# Reading the interface of a minibinder for an MSMEG_0570 family protein

The binder covers a patch of a bacterial MSMEG_0570 family protein formed by one face of a helix, the loop that follows it, and nearby segments from the start of the chain. The patch mixes hydrophobic, polar and charged side chains.

Target: MPEMTFRVRWPDGVEQRCYSPSLVVHEHFSIDDCYTVADFVERTGRAMAEASDRVRARFGFACTSAAATAEAVSRAAARYPGDAAVRVVAMHPPLEAS

Starting binder: MSIEEMVEALASMPREKALKFLRYIYKRYGSEIAQAVLKQLYKRLSKGSSEDEAKAEHLIFHFIAEEEADERR

Co-folded model of the target and the binder:
Amino acid sequence: MPEMTFRVRWPDGVEQRCYSPSLVVHEHFSIDDCYTVADFVERTGRAMAEASDRVRARFGFACTSAAATAEAVSRAAARYPGDAAVRVVAMHPPLEAS
Amino acid sequence: MSIEEMVEALASMPREKALKFLRYIYKRYGSEIAQAVLKQLYKRLSKGSSEDEAKAEHLIFHFIAEEEADERR
Repeated sequence: MPEMTFRVRWPDGVEQRCYSPSLVVHEHFSIDDCYTVADFVERTGRAMAEASDRVRARFGFACTSAAATAEAVSRAAARYPGDAAVRVVAMHPPLEAS
Repeated sequence: MSIEEMVEALASMPREKALKFLRYIYKRYGSEIAQAVLKQLYKRLSKGSSEDEAKAEHLIFHFIAEEEADERR
């Protein structure tokens, strides 16, 4: 259903599969990288805002799927200290040369 | 085919077929027609289920990607 999925491993080892309505997340985080929980929430929020802005510029409405992903990541992150580590363990489709 | 007919067809198709048809609309009729179709499709599908809205947004993002690729050529 979504064009892209990414999977993260939270500080306690719990994995969460998220989807993104666009490939823009590759511009903000990468597979196998680690981030603090706070940083990852910020990166996800920026990626989803960018996706939504592209829709708004052309169509005049905000992207509901982007907002839902940002909220889901933010909600899950609330369980952990902001300085704990989260790892991006998968991104499908992976980044390809443009 | 009219814009209303294109919207109806996209609304009734599964996601993969809808994407292929959107690409056809874009190539056959151009970006202005494709955008108009997507605006009307979104209006219809956003009133439905969250799955319907997600389908419309998926197609919109593919349209944006195609339009940006054309701008580079």

The 73-residue binder meets this surface mainly through its third and fourth helices. All structures and effects on binding here come from computational prediction, not measurement. Each mutant is built on, and compared with, the best design so far, called the template. Substitutions always refer to the binder.

## 1. Ile60→Ala/Ala65→Gln

Ile60→Ala/Ala65→Gln likely makes the binder looser than the template. In helix 4, Ile60 rests against target Val55, Phe59 and Phe61, whereas Ala65 has no steady partner. The mutant cannot be placed reliably on the target, perhaps because alanine is too small to cover that hydrophobic cluster.

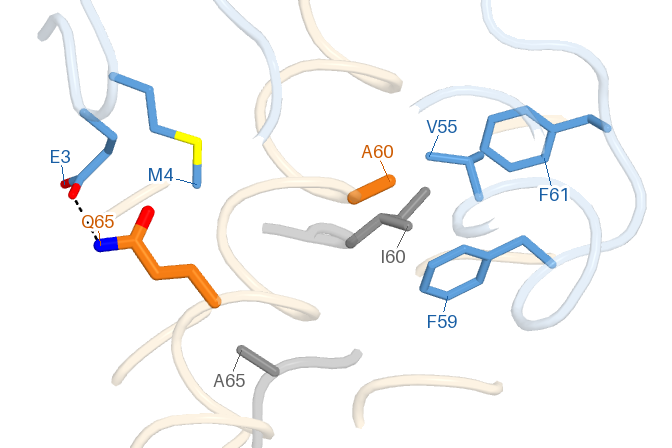
Ile60→Ala/Ala65→Gln near target Val55, Phe59 and Phe61, with old side chains gray, new ones orange and target residues blue. In every panel, a dashed line is a polar contact in that particular model; the description keeps to bonds found in a majority of the models.

## 2. Arg15→Gln/Ile60→Ser

Judged against the template, Arg15→Gln/Ile60→Ser confers diminished predicted binding. Arg15, in helix 2, only grazes target Glu3, so a small, polar serine facing the hydrophobic cluster seems the likelier cause. Again, no dependable binding arrangement emerges.

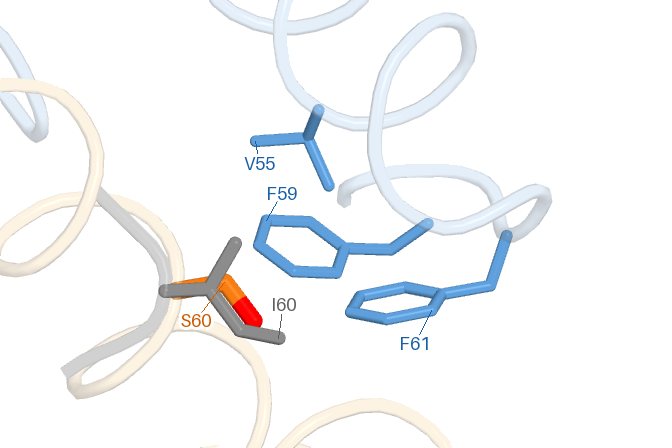
Ile60→Ser beside target Val55, Phe59 and Phe61.

## 3. Arg15→Thr/Glu68→Lys

My guess is that Arg15→Thr/Glu68→Lys weakens binding. The template's Glu68 forms a salt bridge with target Arg58, which lysine would be expected to repel. The mutant's placement is uncertain, however, and losing Arg15 may also contribute.

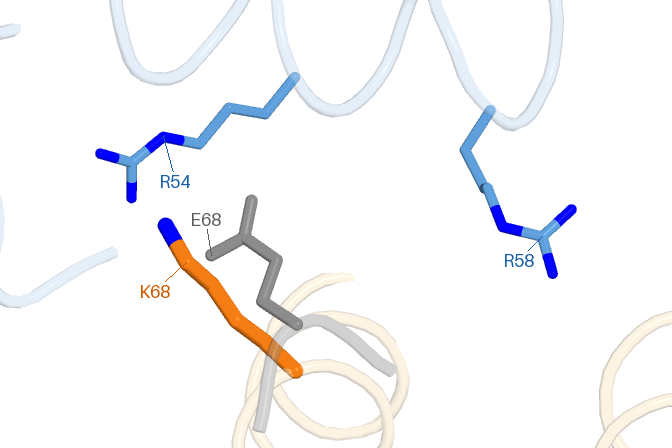
Glu68→Lys near target Arg54 and Arg58.

## 4. Glu51→Arg/Glu53→Ser

The Glu51→Arg/Glu53→Ser variant's predicted affinity is roughly maintained, and the template stays. Binder position 51 has no steady partner either way. Ser53 gives up the glutamate's hydrogen bond to target Thr64, but binder Glu57 gains one there, which may compensate. Binder His58 and His62 also engage target Glu3 and Pro2, respectively.

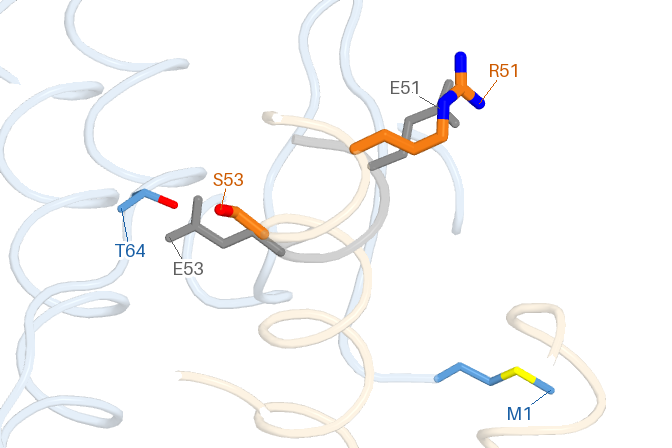
Glu51→Arg/Glu53→Ser with target Met1 and Thr64.

## 5. Tyr42→His/His58→Phe

Tyr42→His/His58→Phe likely makes a much tighter binder, and this mutant becomes the template. His42, in helix 3, keeps the tyrosine's contact with target Phe61. Phe58 lies against target Glu3, where histidine only brushed Met1 and Glu3, and binder Phe61 and His62 now reach target Pro2. Closer packing around the target's N-terminus may explain the gain, though neither substitution is tested alone.

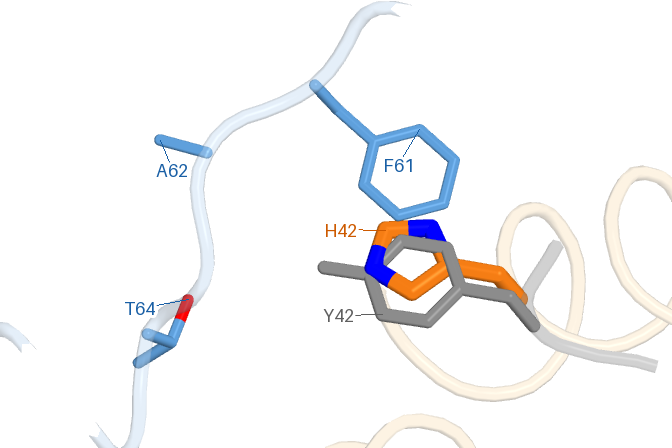
Tyr42→His beside target Phe61, Ala62 and Thr64.

## 6. Ile60→Ala/Ile64→Gly

Against the new template, Ile60→Ala/Ile64→Gly confers greatly diminished predicted binding. The isoleucines sit a helical turn apart, with Ile64 covering target Arg54, Val55 and Arg58. Removing both strips away much hydrophobic surface, and glycine also tends to destabilize helices. Either effect could explain why the mutant finds no convincing position.

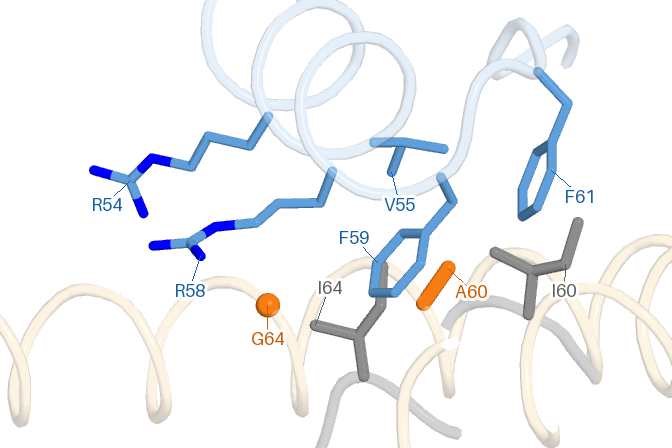
Ile60→Ala/Ile64→Gly facing target Arg54, Val55, Arg58, Phe59 and Phe61.

## 7. Glu57→Met/Phe61→Ala

I expect Glu57→Met/Phe61→Ala to weaken binding severely. The template's Glu57 hydrogen-bonds to the backbone of target Thr64 and Ser65, while its Phe61 nestles among target Pro2, Pro21, Ser22, Ala51, Val55 and Cys63. Methionine cannot reproduce those bonds, and alanine cannot fill that pocket. The binder shifts, leaving Met57 against target Val55 and Phe61, and Ala61 against Met4.

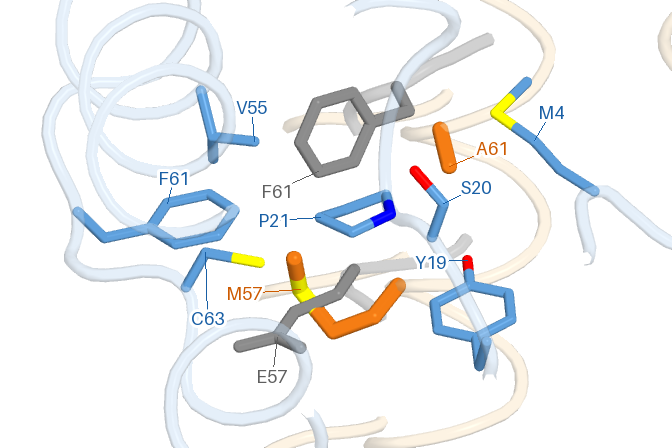
Glu57→Met/Phe61→Ala with target Met4, Pro21, Val55, Phe61 and Cys63.

## 8. Glu53→Ser/Ile60→Gln

The Glu53→Ser/Ile60→Gln variant's predicted affinity decreases sharply. Ser53 again lets go of target Thr64, a loss tolerated in mutant 4, so suspicion falls on Gln60. It still meets target Phe59 and Phe61 but misses Val55, and its polar amide probably suits this greasy site poorly.

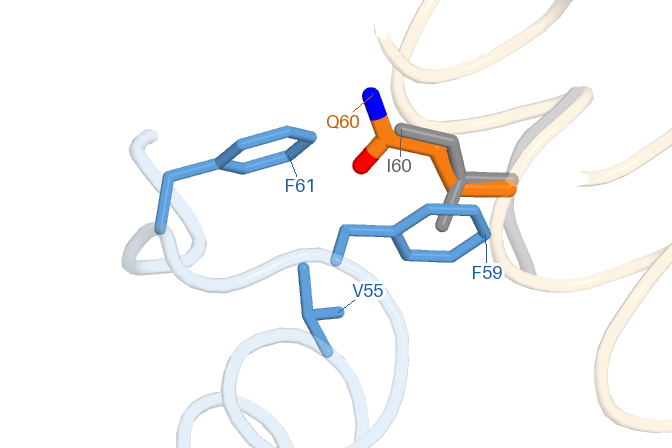
Ile60→Gln beside target Val55, Phe59 and Phe61.

## 9. Ala54→Arg/Ile64→Leu

Ala54→Arg/Ile64→Leu likely tightens binding, and both substitutions enter the template. The binder's long Arg54 reaches Tyr19 on a target strand, where alanine had no steady contact. Leu64 keeps the isoleucine's partners. Target Arg58 gains a salt bridge from binder Glu32 and packing from Gln35 and Phe63, although binder Lys39 leaves target Phe59. The wider coverage plausibly accounts for the improvement.

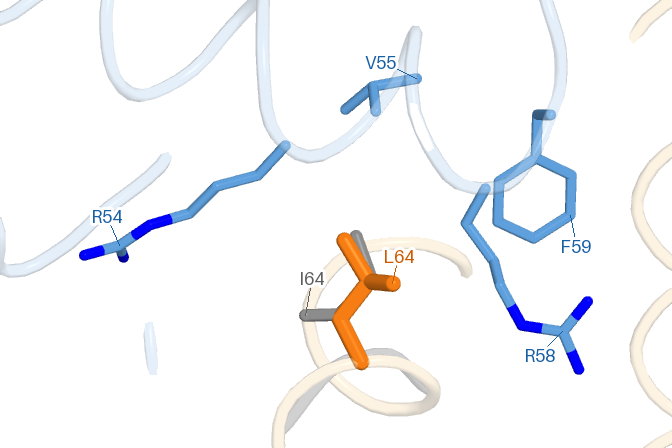
Ile64→Leu against target Arg54, Val55, Arg58 and Phe59.

## 10. Glu53→Gln/Phe58→Tyr/Leu64→Tyr/Glu67→Leu

Relative to the template, Glu53→Gln/Phe58→Tyr/Leu64→Tyr/Glu67→Leu confers far poorer predicted binding. Leu67 cannot keep the glutamate's salt bridge to target Arg58, and Tyr64 may be too bulky against the target helix. The other substitutions alter residues facing target Thr64 and the N-terminus. With no trustworthy model of the complex, the causes cannot be separated.

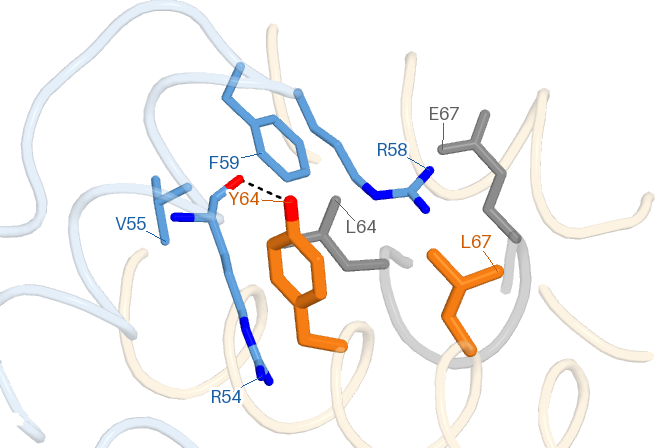
Leu64→Tyr/Glu67→Leu near target Arg54, Val55, Arg58 and Phe59.

## 11. His42→Phe/Ile60→Met

My guess is that His42→Phe/Ile60→Met weakens binding greatly. Phe42 still touches target Phe61, but Met60 retains only Phe59 of the isoleucine's partners. Binder Leu64 also loses target Val55, while Glu32 and Phe63 lose target Arg58. Methionine is hydrophobic, so isoleucine's branched shape may matter too, although Phe42 could share responsibility.

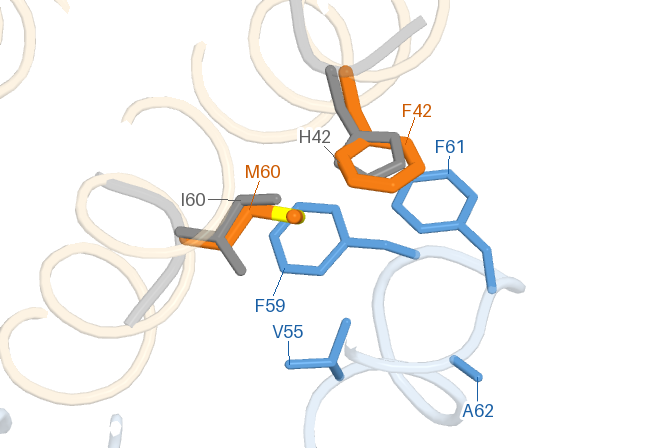
His42→Phe/Ile60→Met with target Val55, Phe59, Phe61 and Ala62.

## 12. His42→Tyr/Phe58→His/Phe61→His/Leu64→Ile

Predicted affinity falls steeply for His42→Tyr/Phe58→His/Phe61→His/Leu64→Ile. Binder His61 stays in the pocket without reaching target Pro2 or Ser22. His58 keeps target Glu3 but loses Met1, and binder His62 also leaves Pro2. The other contacts of positions 42 and 64 survive. Three substitutions restore starting residues, so the drop may reflect undoing earlier gains rather than any fault of His61.

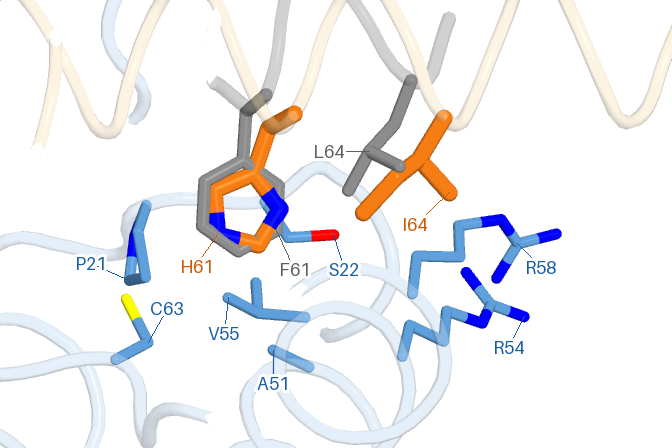
Phe61→His/Leu64→Ile among target Pro21, Ala51, Arg54, Val55, Arg58 and Cys63.

## 13. Gln35→Tyr/Glu67→Gln

Gln35→Tyr/Glu67→Gln likely makes a looser binder. Tyr35 preserves the glutamine's contacts, including its hydrogen bond to the backbone of target Arg58. Gln67 replaces a salt bridge to that arginine with a neutral hydrogen bond, and binder Phe63 loses touch with it. The missing charge is a plausible cause.

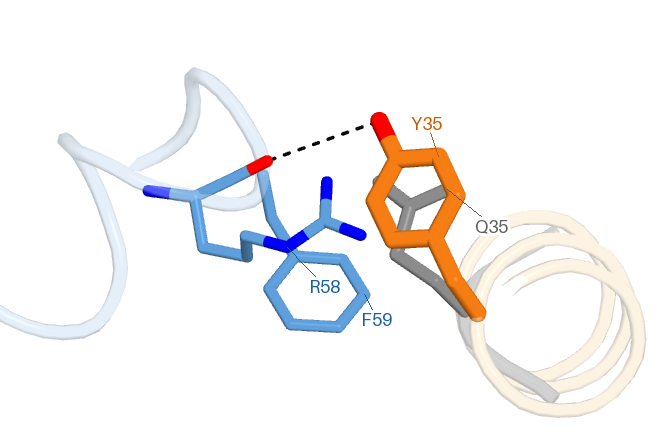
Gln35→Tyr beside target Arg58 and Phe59.

## 14. Glu53→Val/Phe63→Val

Glu53→Val/Phe63→Val confers essentially no change in predicted binding, so the template stays. Val53 touches target Thr64 without a hydrogen bond. Val63 no longer reaches target Arg58 or Phe59, and binder Glu32 loses its salt bridge. Binder Lys39 and Leu64 take up contact with target Phe59, perhaps offsetting these losses.

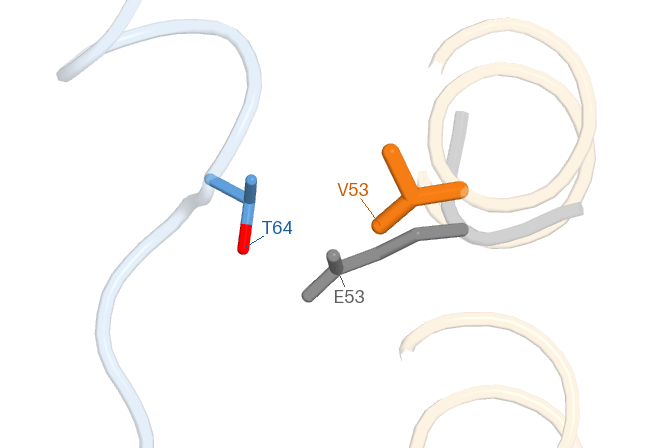
Glu53→Val beside target Thr64.

## 15. Gln35→Val/Phe61→His/His62→Ala/Ala65→Gln

I expect Gln35→Val/Phe61→His/His62→Ala/Ala65→Gln to strengthen binding, and it becomes the template. Val35 stays against target Arg58 and Phe59 without the hydrogen bond. His61 keeps all the phenylalanine's pocket contacts except Ser22. Ala62 drops target Met1 but retains Pro2, which binder Gln65 and Phe58 now touch as well.

Enclosing that proline may help, though no single substitution can be credited. His61 and Gln65 both appeared in poorer mutants, a reminder that a residue's effect is hard to read when others change with it.

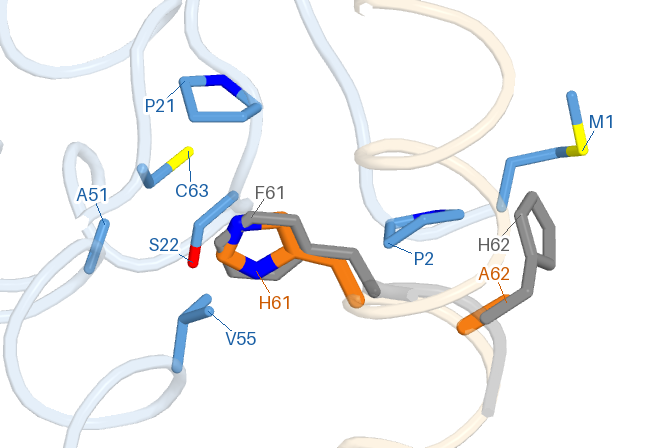
Phe61→His/His62→Ala near target Met1, Pro2, Pro21, Ala51, Val55 and Cys63.

## 16. Lys39→Gln/Glu53→Asp

The Lys39→Gln/Glu53→Asp variant's predicted affinity decreases. Gln39 remains against target Phe59 and adds a hydrogen bond to its backbone, while the shorter Asp53 hardly reaches target Thr64. Since serine and valine at position 53 also gave up the Thr64 hydrogen bond with little consequence, the contacts do not readily explain this result.

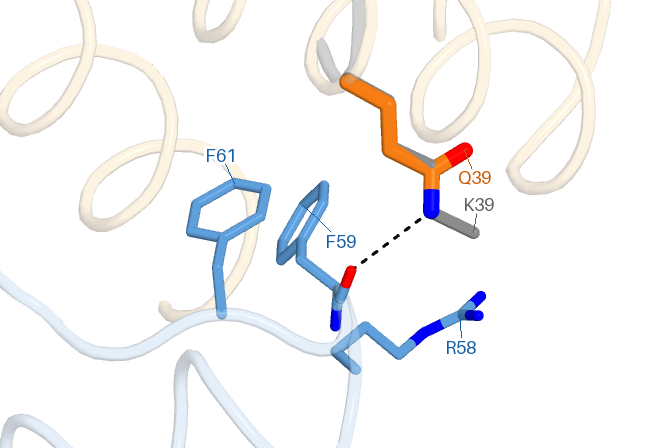
Lys39→Gln near target Arg58, Phe59 and Phe61.

## The resulting design

The best design is mutant 15, which also carries the substitutions of mutants 5 and 9. It is predicted to bind far better than the starting binder, with a confidently modelled interface.

Final binder: MSIEEMVEALASMPREKALKFLRYIYKRYGSEIAVAVLKQLHKRLSKGSSEDERKAEFLIHAFLQEEEADERR

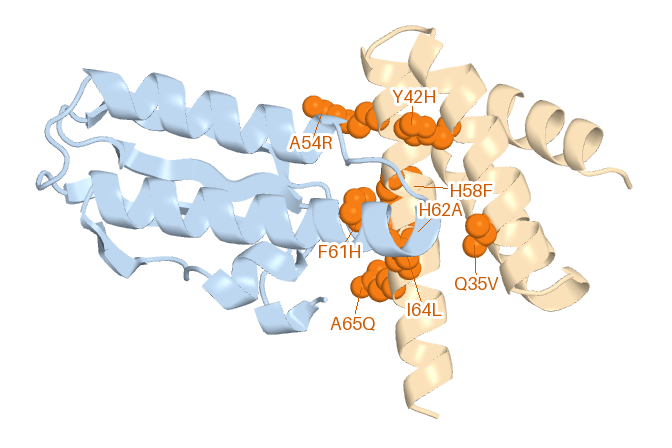
The final complex, with the target pale blue, the binder pale orange and side chains that differ from the start as orange spheres.

## What this target wants

The predictions favor a hydrophobic core over target Val55, Phe59 and Phe61, supplied by binder Ile60 and Leu64 and flanked by Val35, Leu38, Lys39 and His42. Binder position 61 appears to need a ring, phenylalanine or histidine, in the pocket lined by target Pro21, Ala51, Val55 and Cys63.

Around this core, the favored design has Glu57 bonding to the backbone of target Thr64 and Ser65, and Glu67 pairing with target Arg58. Its Phe58, Ala62 and Gln65 gather around target Pro2, while its Arg15 pairs with target Glu3 and its Arg54 reaches Tyr19. Binder positions 51, 53 and 63 seem more forgiving.

The predictions argue against replacing binder Ile60, putting glycine or tyrosine at position 64, emptying the pocket at position 61, or removing acidic residues from positions 57, 67 and 68. Because every mutant combines substitutions, these preferences remain inferences.